Client: The target is a DUF3168 domain-containing protein from Parabacteroides.

Target sequence: MADQFDIVDIVFDAVEPASTGFILYKDRSADGETKNHITVRMLPLNETEVVNKGTVNINVFVKNQSNGMPDRQLMKGTVRNIKSALRNIKHPFGMYWKSRIVWSESLGEAKEGFDCTNIRFEVITEID

Starting nanobody: EVQLVESGGGLVQAGGSLRLSCVASGINANLKWPAWYRQPPGNERDWVATIFRDRTIYADSVKGRFTVSRDNAKNTLYLQMNSLEPEDTATYYCWDWYRNIWGQGTLVTVSS

Backbone model:
Amino acid sequence: MADQFDIVDIVFDAVEPASTGFILYKDRSADGETKNHITVRMLPLNETEVVNKGTVNINVFVKNQSNGMPDRQLMKGTVRNIKSALRNIKHPFGMYWKSRIVWSESLGEAKEGFDCTNIRFEVITEID
Amino acid sequence: EVQLVESGGGLVQAGGSLRLSCVASGINANLKWPAWYRQPPGNERDWVATIFRDRTIYADSVKGRFTVSRDNAKNTLYLQMNSLEPEDTATYYCWDWYRNIWGQGTLVTVSS
């Protein structure tokens, strides 16, 4: 049923159509990536977390414009589309799926040459 | 655009069998995590079975009686329904999770 790998795959596949033109990675990007990209990463469980809960970071990287300034219009549109897709996820087996966007936070130029935004997404779902 | 069309429904006696088909047509009509749902008369749509990656997952009420399968070359999803009971009477729909699109449905009636 749904474990942490299924949760990552569900989120990844939901984000993909909302981010046309972006390269999507699970966990981390390839070394030397220079194009617009997104990483989808499940946070490690800690000793106090319940088995049915997943926390996913979706990091959006938009290449800076030729003058070095961030492309805020592309970032804004992409983040909004991703948030809409995340809110509309349906469980693939018709089971319980409750989720929320915990935050959406600008990280500035956390990766050289890119404007960066972190979206934190929490899911409570049934595990078979 | 992708369209789903179900077929194979009909009237069958309790204990009998039916095989449903769902054909996906259109550009890039590959189904992702396709599923069968059913809607009993006067009730909400209930999940029946999903092909999820390399696994087949079934609702408890149909385990051991129903088998979901697919033929990727034909873009077709199947539901083999055995040991049918009157409680299986419903309109059966196929669903593509990736596009969130539904077929028109095919009616299955199981008489006692």

Consultant: The complexes and binding outcomes we discuss are all computed predictions, not measurements.

Client: Numbering sequentially along each chain, the binder's R55 in CDR2 forms a salt bridge with target D6. Tell me what R55Q does to affinity.

Consultant: It lowers predicted affinity, so we keep the starting design. No reliable binding pose emerges. Glutamine is neutral, and losing the charge pairing with D6 is the likely cost.

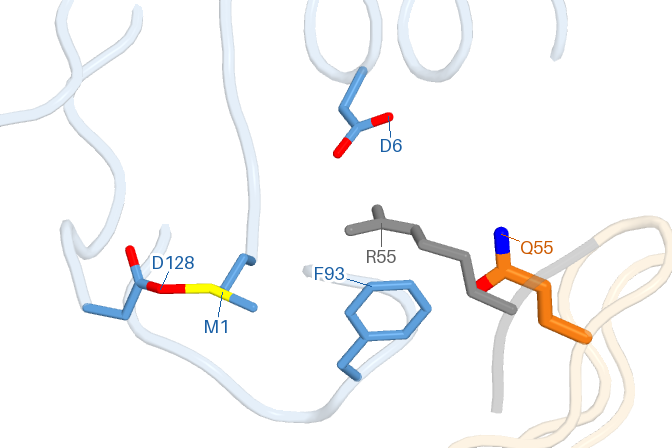
R55Q near target D6 and F93, with the old side chain gray, the new one orange and target residues blue. Dashes in these pictures mark polar contacts in a single prediction; some don't hold up in repeat predictions, and the text doesn't count them.

Client: The binder's N100 in CDR3 rests against target K90. Is N100S a gain, a loss or neutral for binding?

Consultant: A predicted loss. The binder's placement becomes uncertain, but serine may be too short to keep the K90 contact.

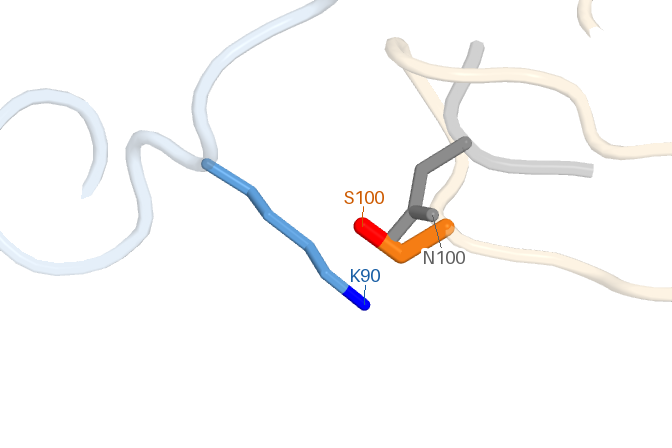
N100S beside target K90.

Client: In CDR2, F52 lies against target D6, P92 and F93, while R55 pairs with D6. How would F52I with R55V change engagement?

Consultant: It greatly weakens predicted engagement, leaving no dependable pose. An aromatic ring and a positive charge go together, so I cannot divide the blame.

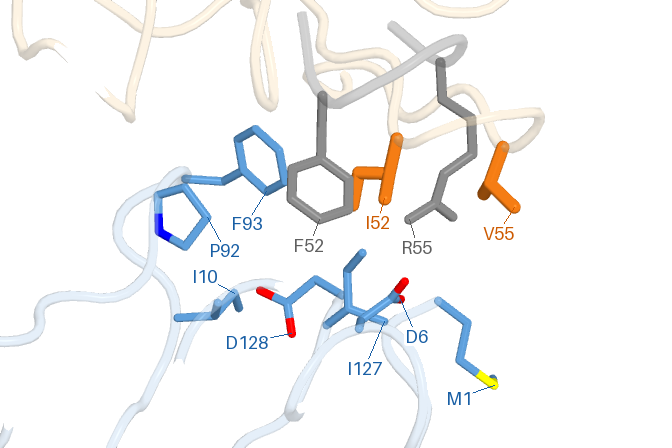
F52I and R55V near target D6, I10, P92 and F93.

Client: K32 in CDR1 touches target D13 and forms a salt bridge with it. What is the expected outcome of K32R?

Consultant: Likely impaired relative to the starting design, which remains the best design so far. Arginine keeps the D13 interactions and adds a bridge to target E16, while binder W33 gains contact with target D9. These added contacts do not explain the decline.

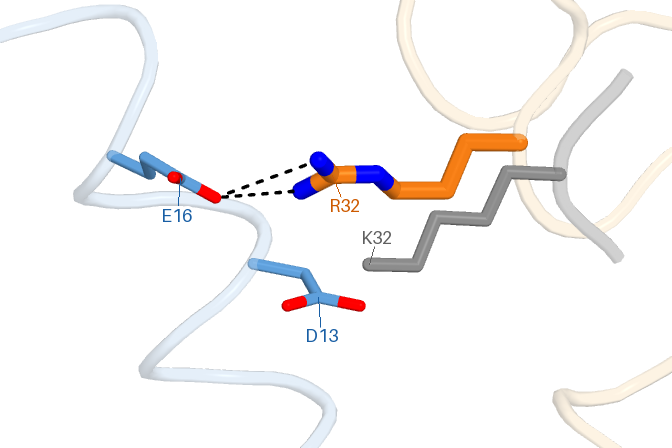
K32R with target D13 and E16.

Client: K32 pairs with target D13, and R53 in CDR2 touches and pairs with target D9. In what direction, if any, would K32H with R53E move binding?

Consultant: Upward, by prediction, and both mutations carry forward. H32 hydrogen-bonds to D13, but both salt bridges disappear, and E53 sits near the similarly charged D13. The contacts do not account for the gain, and neither mutation can take the credit alone.

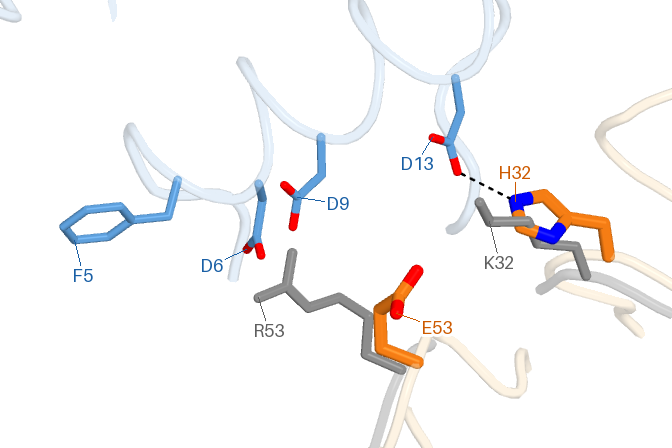
K32H and R53E near target D6, D9 and D13.

Client: T56 in CDR2 has no lasting contact with the target. What does T56I do to affinity?

Consultant: It raises predicted affinity and joins the best design so far. Isoleucine makes no lasting contact either. An indirect effect on the loop, between the binder's contacting residues R55 and I57, is possible but speculative.

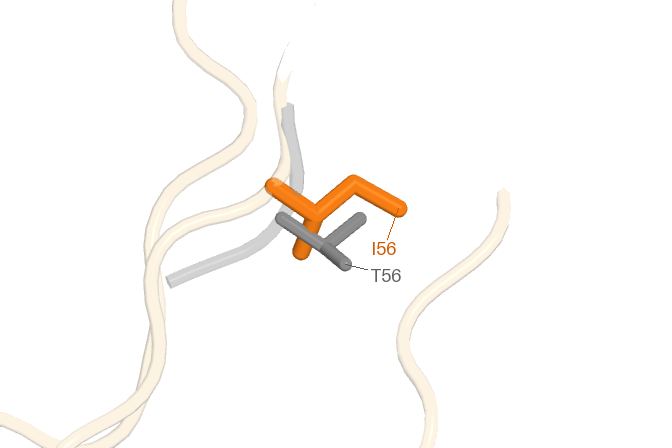
T56I, with no target residue close enough to draw.

Client: Y98 in CDR3 leans on target P17. Label Y98N as a gain, a loss or neutral.

Consultant: A large predicted loss. Asparagine holds no steady contact with the target, probably because it lacks the reach and broad surface that tyrosine offers the proline ring.

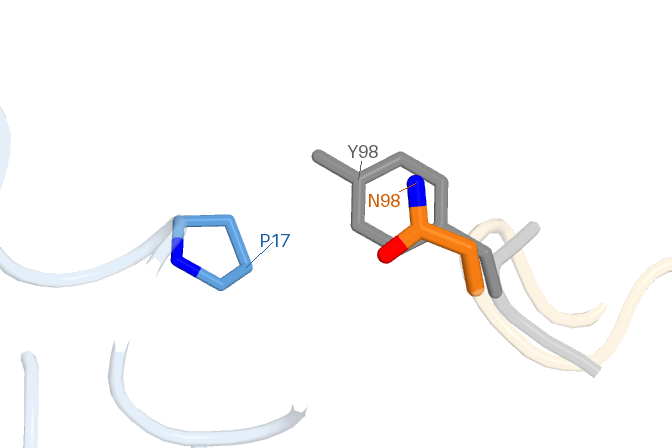
Y98N beside target P17.

Client: F52 now contacts target D6, I10, P92 and F93, and I57, also in CDR2, touches F93. How would F52Y with I57K change engagement?

Consultant: It sharply weakens modelled engagement, and no pose can be trusted. Adding a hydroxyl and a charge beside a largely nonpolar patch may be costly, though their separate effects are unknown.

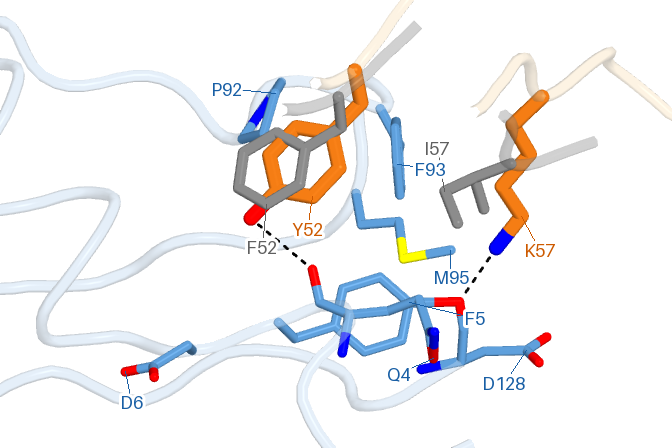
F52Y and I57K near target D6, P92 and F93.

Client: Back to Y98 and its contact with target P17. Report the expected outcome of Y98R against the best design so far.

Consultant: Likely improved, and R98 carries forward. Arginine keeps the P17 contact and adds a hydrogen bond to the backbone of target D13. Its long chain plausibly stands in for the ring while its tip donates the bond.

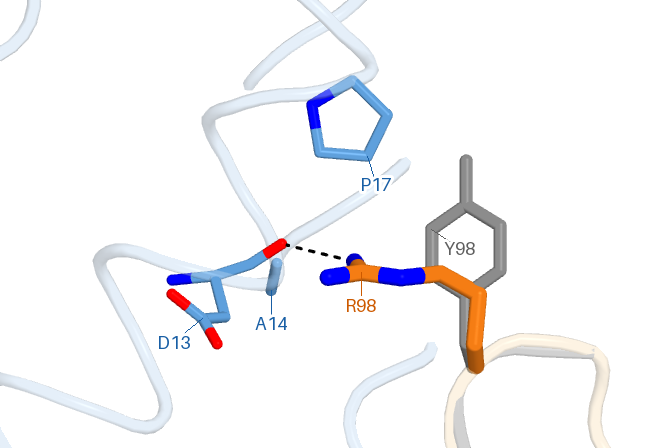
Y98R with target D13, A14 and P17.

Client: F52 sits against target D6, I10, P92 and F93. Which way, if any, would F52I alone move binding?

Consultant: Far downward in the prediction, with no convincing pose. Isoleucine is also hydrophobic, so that property alone seems insufficient. The flat phenyl ring may be what spans the target's helix at I10 and its loop at P92 and F93.

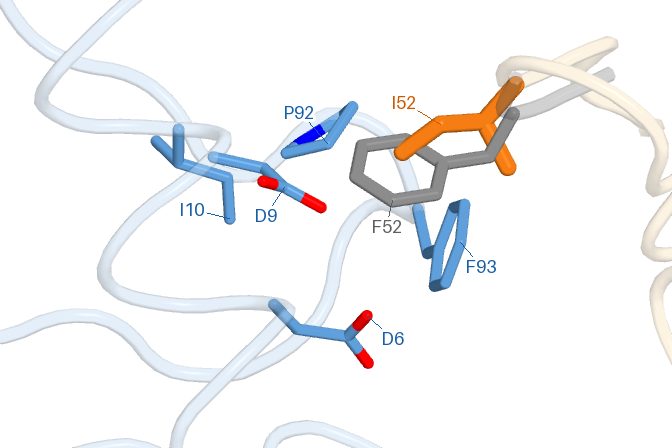
F52I among target D6, I10, P92 and F93.

Client: H32 hydrogen-bonds to target D13, while R98 bonds to that residue's backbone and touches target P17. Tell me what H32Y with R98H does to affinity.

Consultant: It lowers predicted affinity greatly. Y32 still bonds to D13 and also lies against it, but H98 only grazes D13 and P17. Lost reach at position 98 is a plausible cause, though the pair does not isolate it.

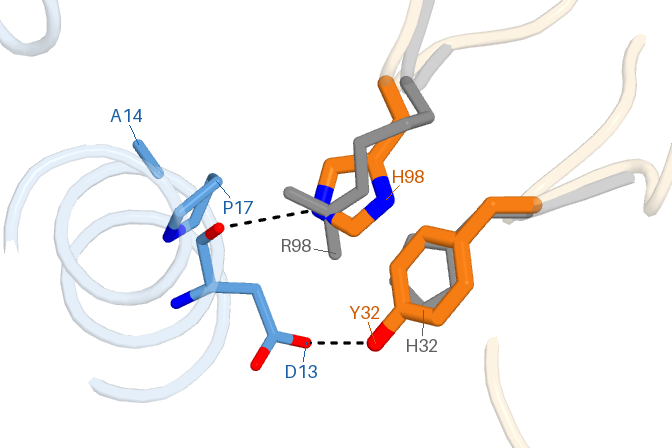
H32Y and R98H near target D13, A14 and P17.

Client: With R98 reaching target P17 and the D13 backbone, is R98S a gain, a loss or neutral?

Consultant: A large computed loss. Serine keeps neither contact. Its hydroxyl can form hydrogen bonds, but the side chain is probably too short to deliver one here.

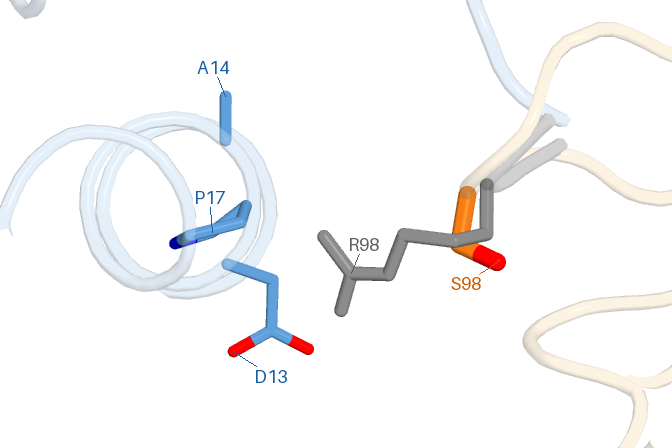
R98S with target D13, A14 and P17.

Client: F52 meets target D6, I10, P92 and F93, and I57 meets F93. How would F52Y with I57W change engagement?

Consultant: It greatly weakens predicted engagement. Y52 shifts to target D9 and D13, hydrogen-bonding to the latter, and W57 touches target M1 and F93. Binder W33 gains contacts with D9 and F93 and a bond to D13. However, binder H32 loses its bond to D13, W47 leaves target G94, and T50 loses its bond to the target's P92 backbone. The added bulk seems to rearrange the interface at a cost that new contacts do not repay.

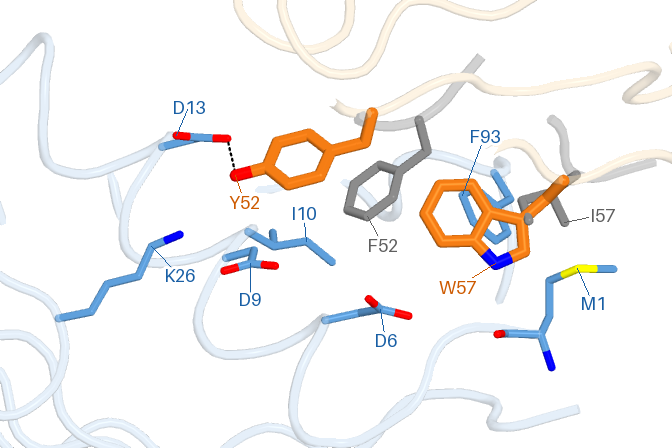
F52Y and I57W near target M1, D9, D13 and F93.

Client: Given R98's contacts with target P17 and the D13 backbone, what is the expected outcome of R98E?

Consultant: Likely severely impaired relative to the best design so far, with the pose unresolved. Glutamate cannot donate arginine's hydrogen bond, and the acidic D13 may repel it.

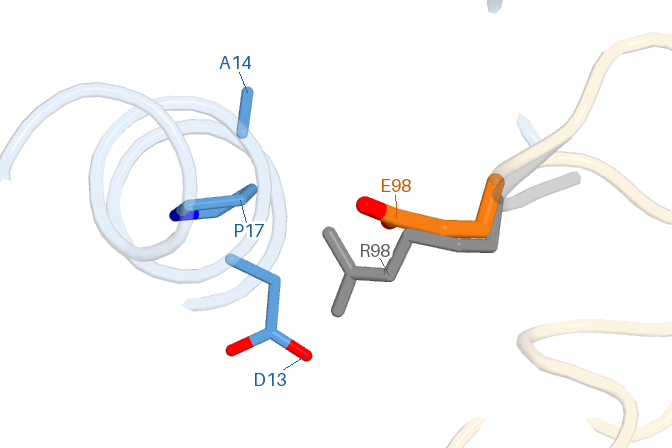
R98E laid onto the earlier design's pose, beside target D13, A14 and P17.

Client: T50 in CDR2 hydrogen-bonds to the target's P92 backbone and touches P92 and F93. F52 contacts both, plus target D6 and I10. Which way, if any, would T50Y with F52I move binding?

Consultant: Steeply downward, by prediction, with no reliable placement. F52I is already very damaging alone, so this says little about tyrosine at position 50, except that it offers no rescue.

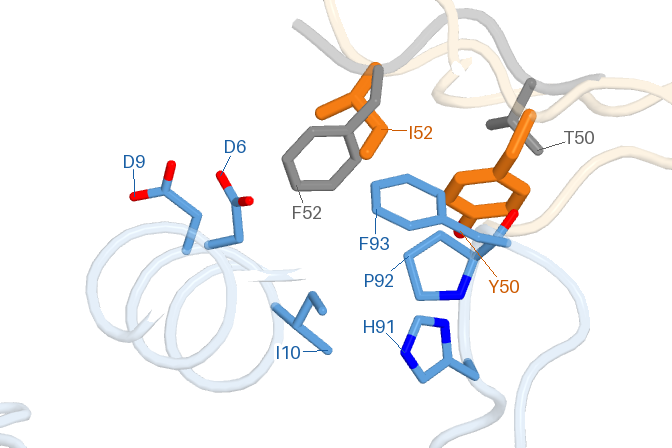
T50Y and F52I laid onto the earlier design's pose, near target I10, P92 and F93.

Client: T50 holds that target loop at P92 and F93, and N100 touches target K90. What does T50V with N100Y do to affinity?

Consultant: It lowers expected affinity greatly, and the binding pose is uncertain. Valine resembles threonine in shape but lacks the hydroxyl, while tyrosine may crowd K90. Either or both could be responsible.

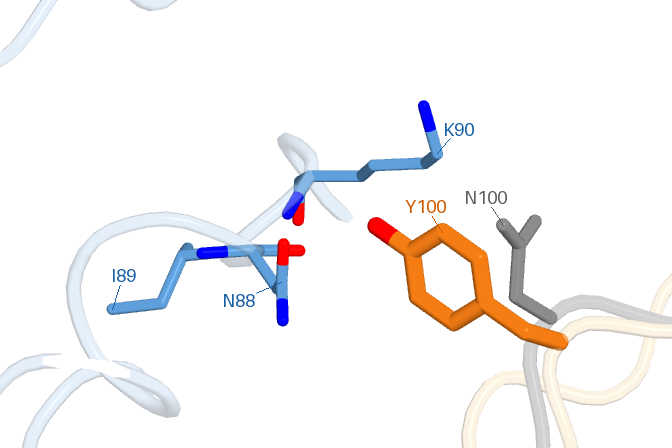
N100Y laid onto the earlier design's pose, near target N88, I89 and K90.

Client: Consider F52 again, against target D6, I10, P92 and F93. Label F52R as a gain, a loss or neutral.

Consultant: A large predicted loss, without a trustworthy pose. Despite the acidic residues nearby, a flexible, charged side chain probably fits poorly against I10, P92 and F93.

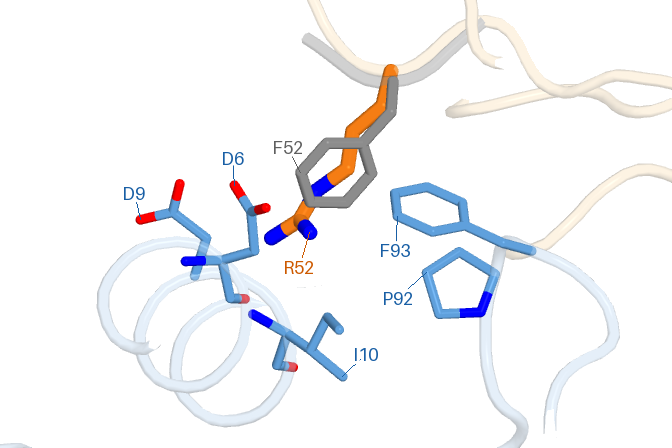
F52R laid onto the earlier design's pose, among target D6, I10, P92 and F93.

Client: T50 engages target P92 and F93, and R98 engages target D13 and P17. How would T50L with R98Y change engagement?

Consultant: It severely weakens modelled engagement, and no clear pose results. Leucine adds bulk and removes the hydroxyl, while tyrosine reverses the earlier gain at position 98. Both may contribute.

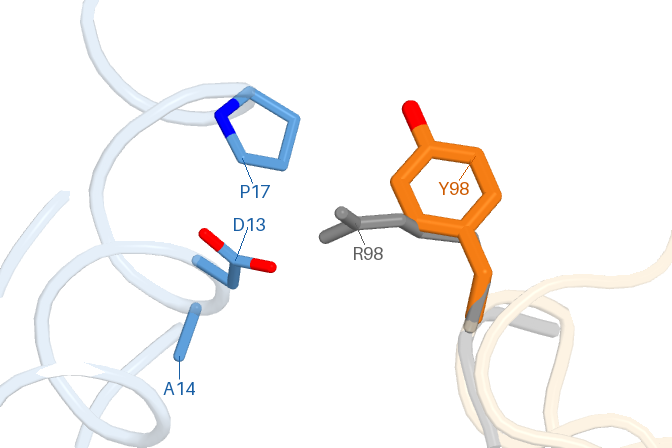
R98Y laid onto the earlier design's pose, beside target D13, A14 and P17.

Client: R55 still forms its salt bridge with target D6. In what direction, if any, would R55D move binding?

Consultant: Far downward in the prediction. Aspartate makes no sustained target contact and would repel D6 if it approached. Together with R55Q, this suggests that the positive charge matters here.

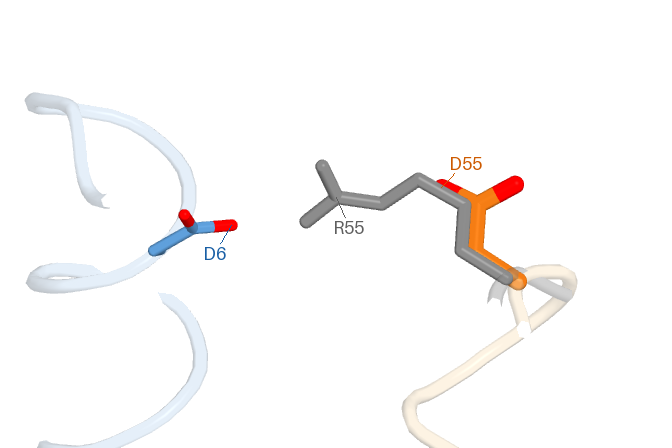
R55D beside target D6.

Client: Which design comes out best overall?

Consultant: The one carrying K32H, R53E, T56I and Y98R. It is predicted to bind far better than the starting design, and its interface is modelled with confidence.

Final sequence: EVQLVESGGGLVQAGGSLRLSCVASGINANLHWPAWYRQPPGNERDWVATIFEDRIIYADSVKGRFTVSRDNAKNTLYLQMNSLEPEDTATYYCWDWRRNIWGQGTLVTVSS

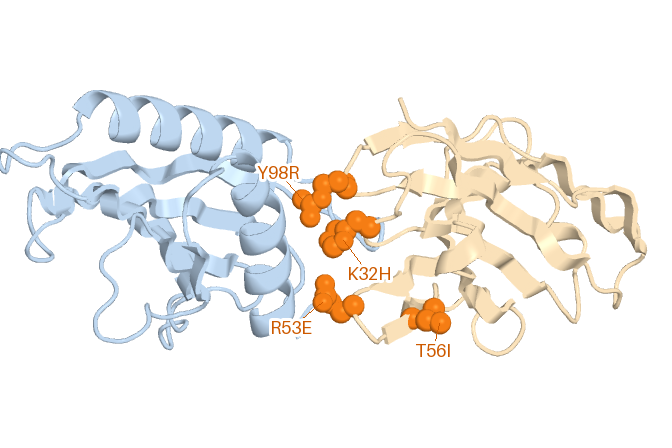
The whole final complex, with the target pale blue, the binder pale orange and side chains that differ from the start as orange spheres.

Client: What does this target want from a binder?

Consultant: The predictions favor a binder that spans the target's helical face from D6 to P17 and its loop from K90 to G94. Binder F52 touches both, and every design replacing it fares much worse. Beside it, they favor keeping the small, hydrogen-bonding T50 and the nonpolar I57, although those change only in paired mutations. Binder W33, W47, W95 and W97 supply further aromatic contacts, but their importance is untested.

Along the helix, the predictions favor arginine at binder position 55 to pair with target D6, and a long side chain at 98 to reach target P17, preferably arginine, which also bonds to the D13 backbone. At binder position 100, asparagine suits target K90 better than serine does. H32 with E53 is favored as a pair, as is I56 alone, for reasons the contacts leave open.

They argue against short or acidic residues at 98, removing the positive charge at 55, and adding bulk or charge around target P92 and F93. Extra contacts are not enough by themselves: K32R adds a salt bridge and still lowers predicted binding.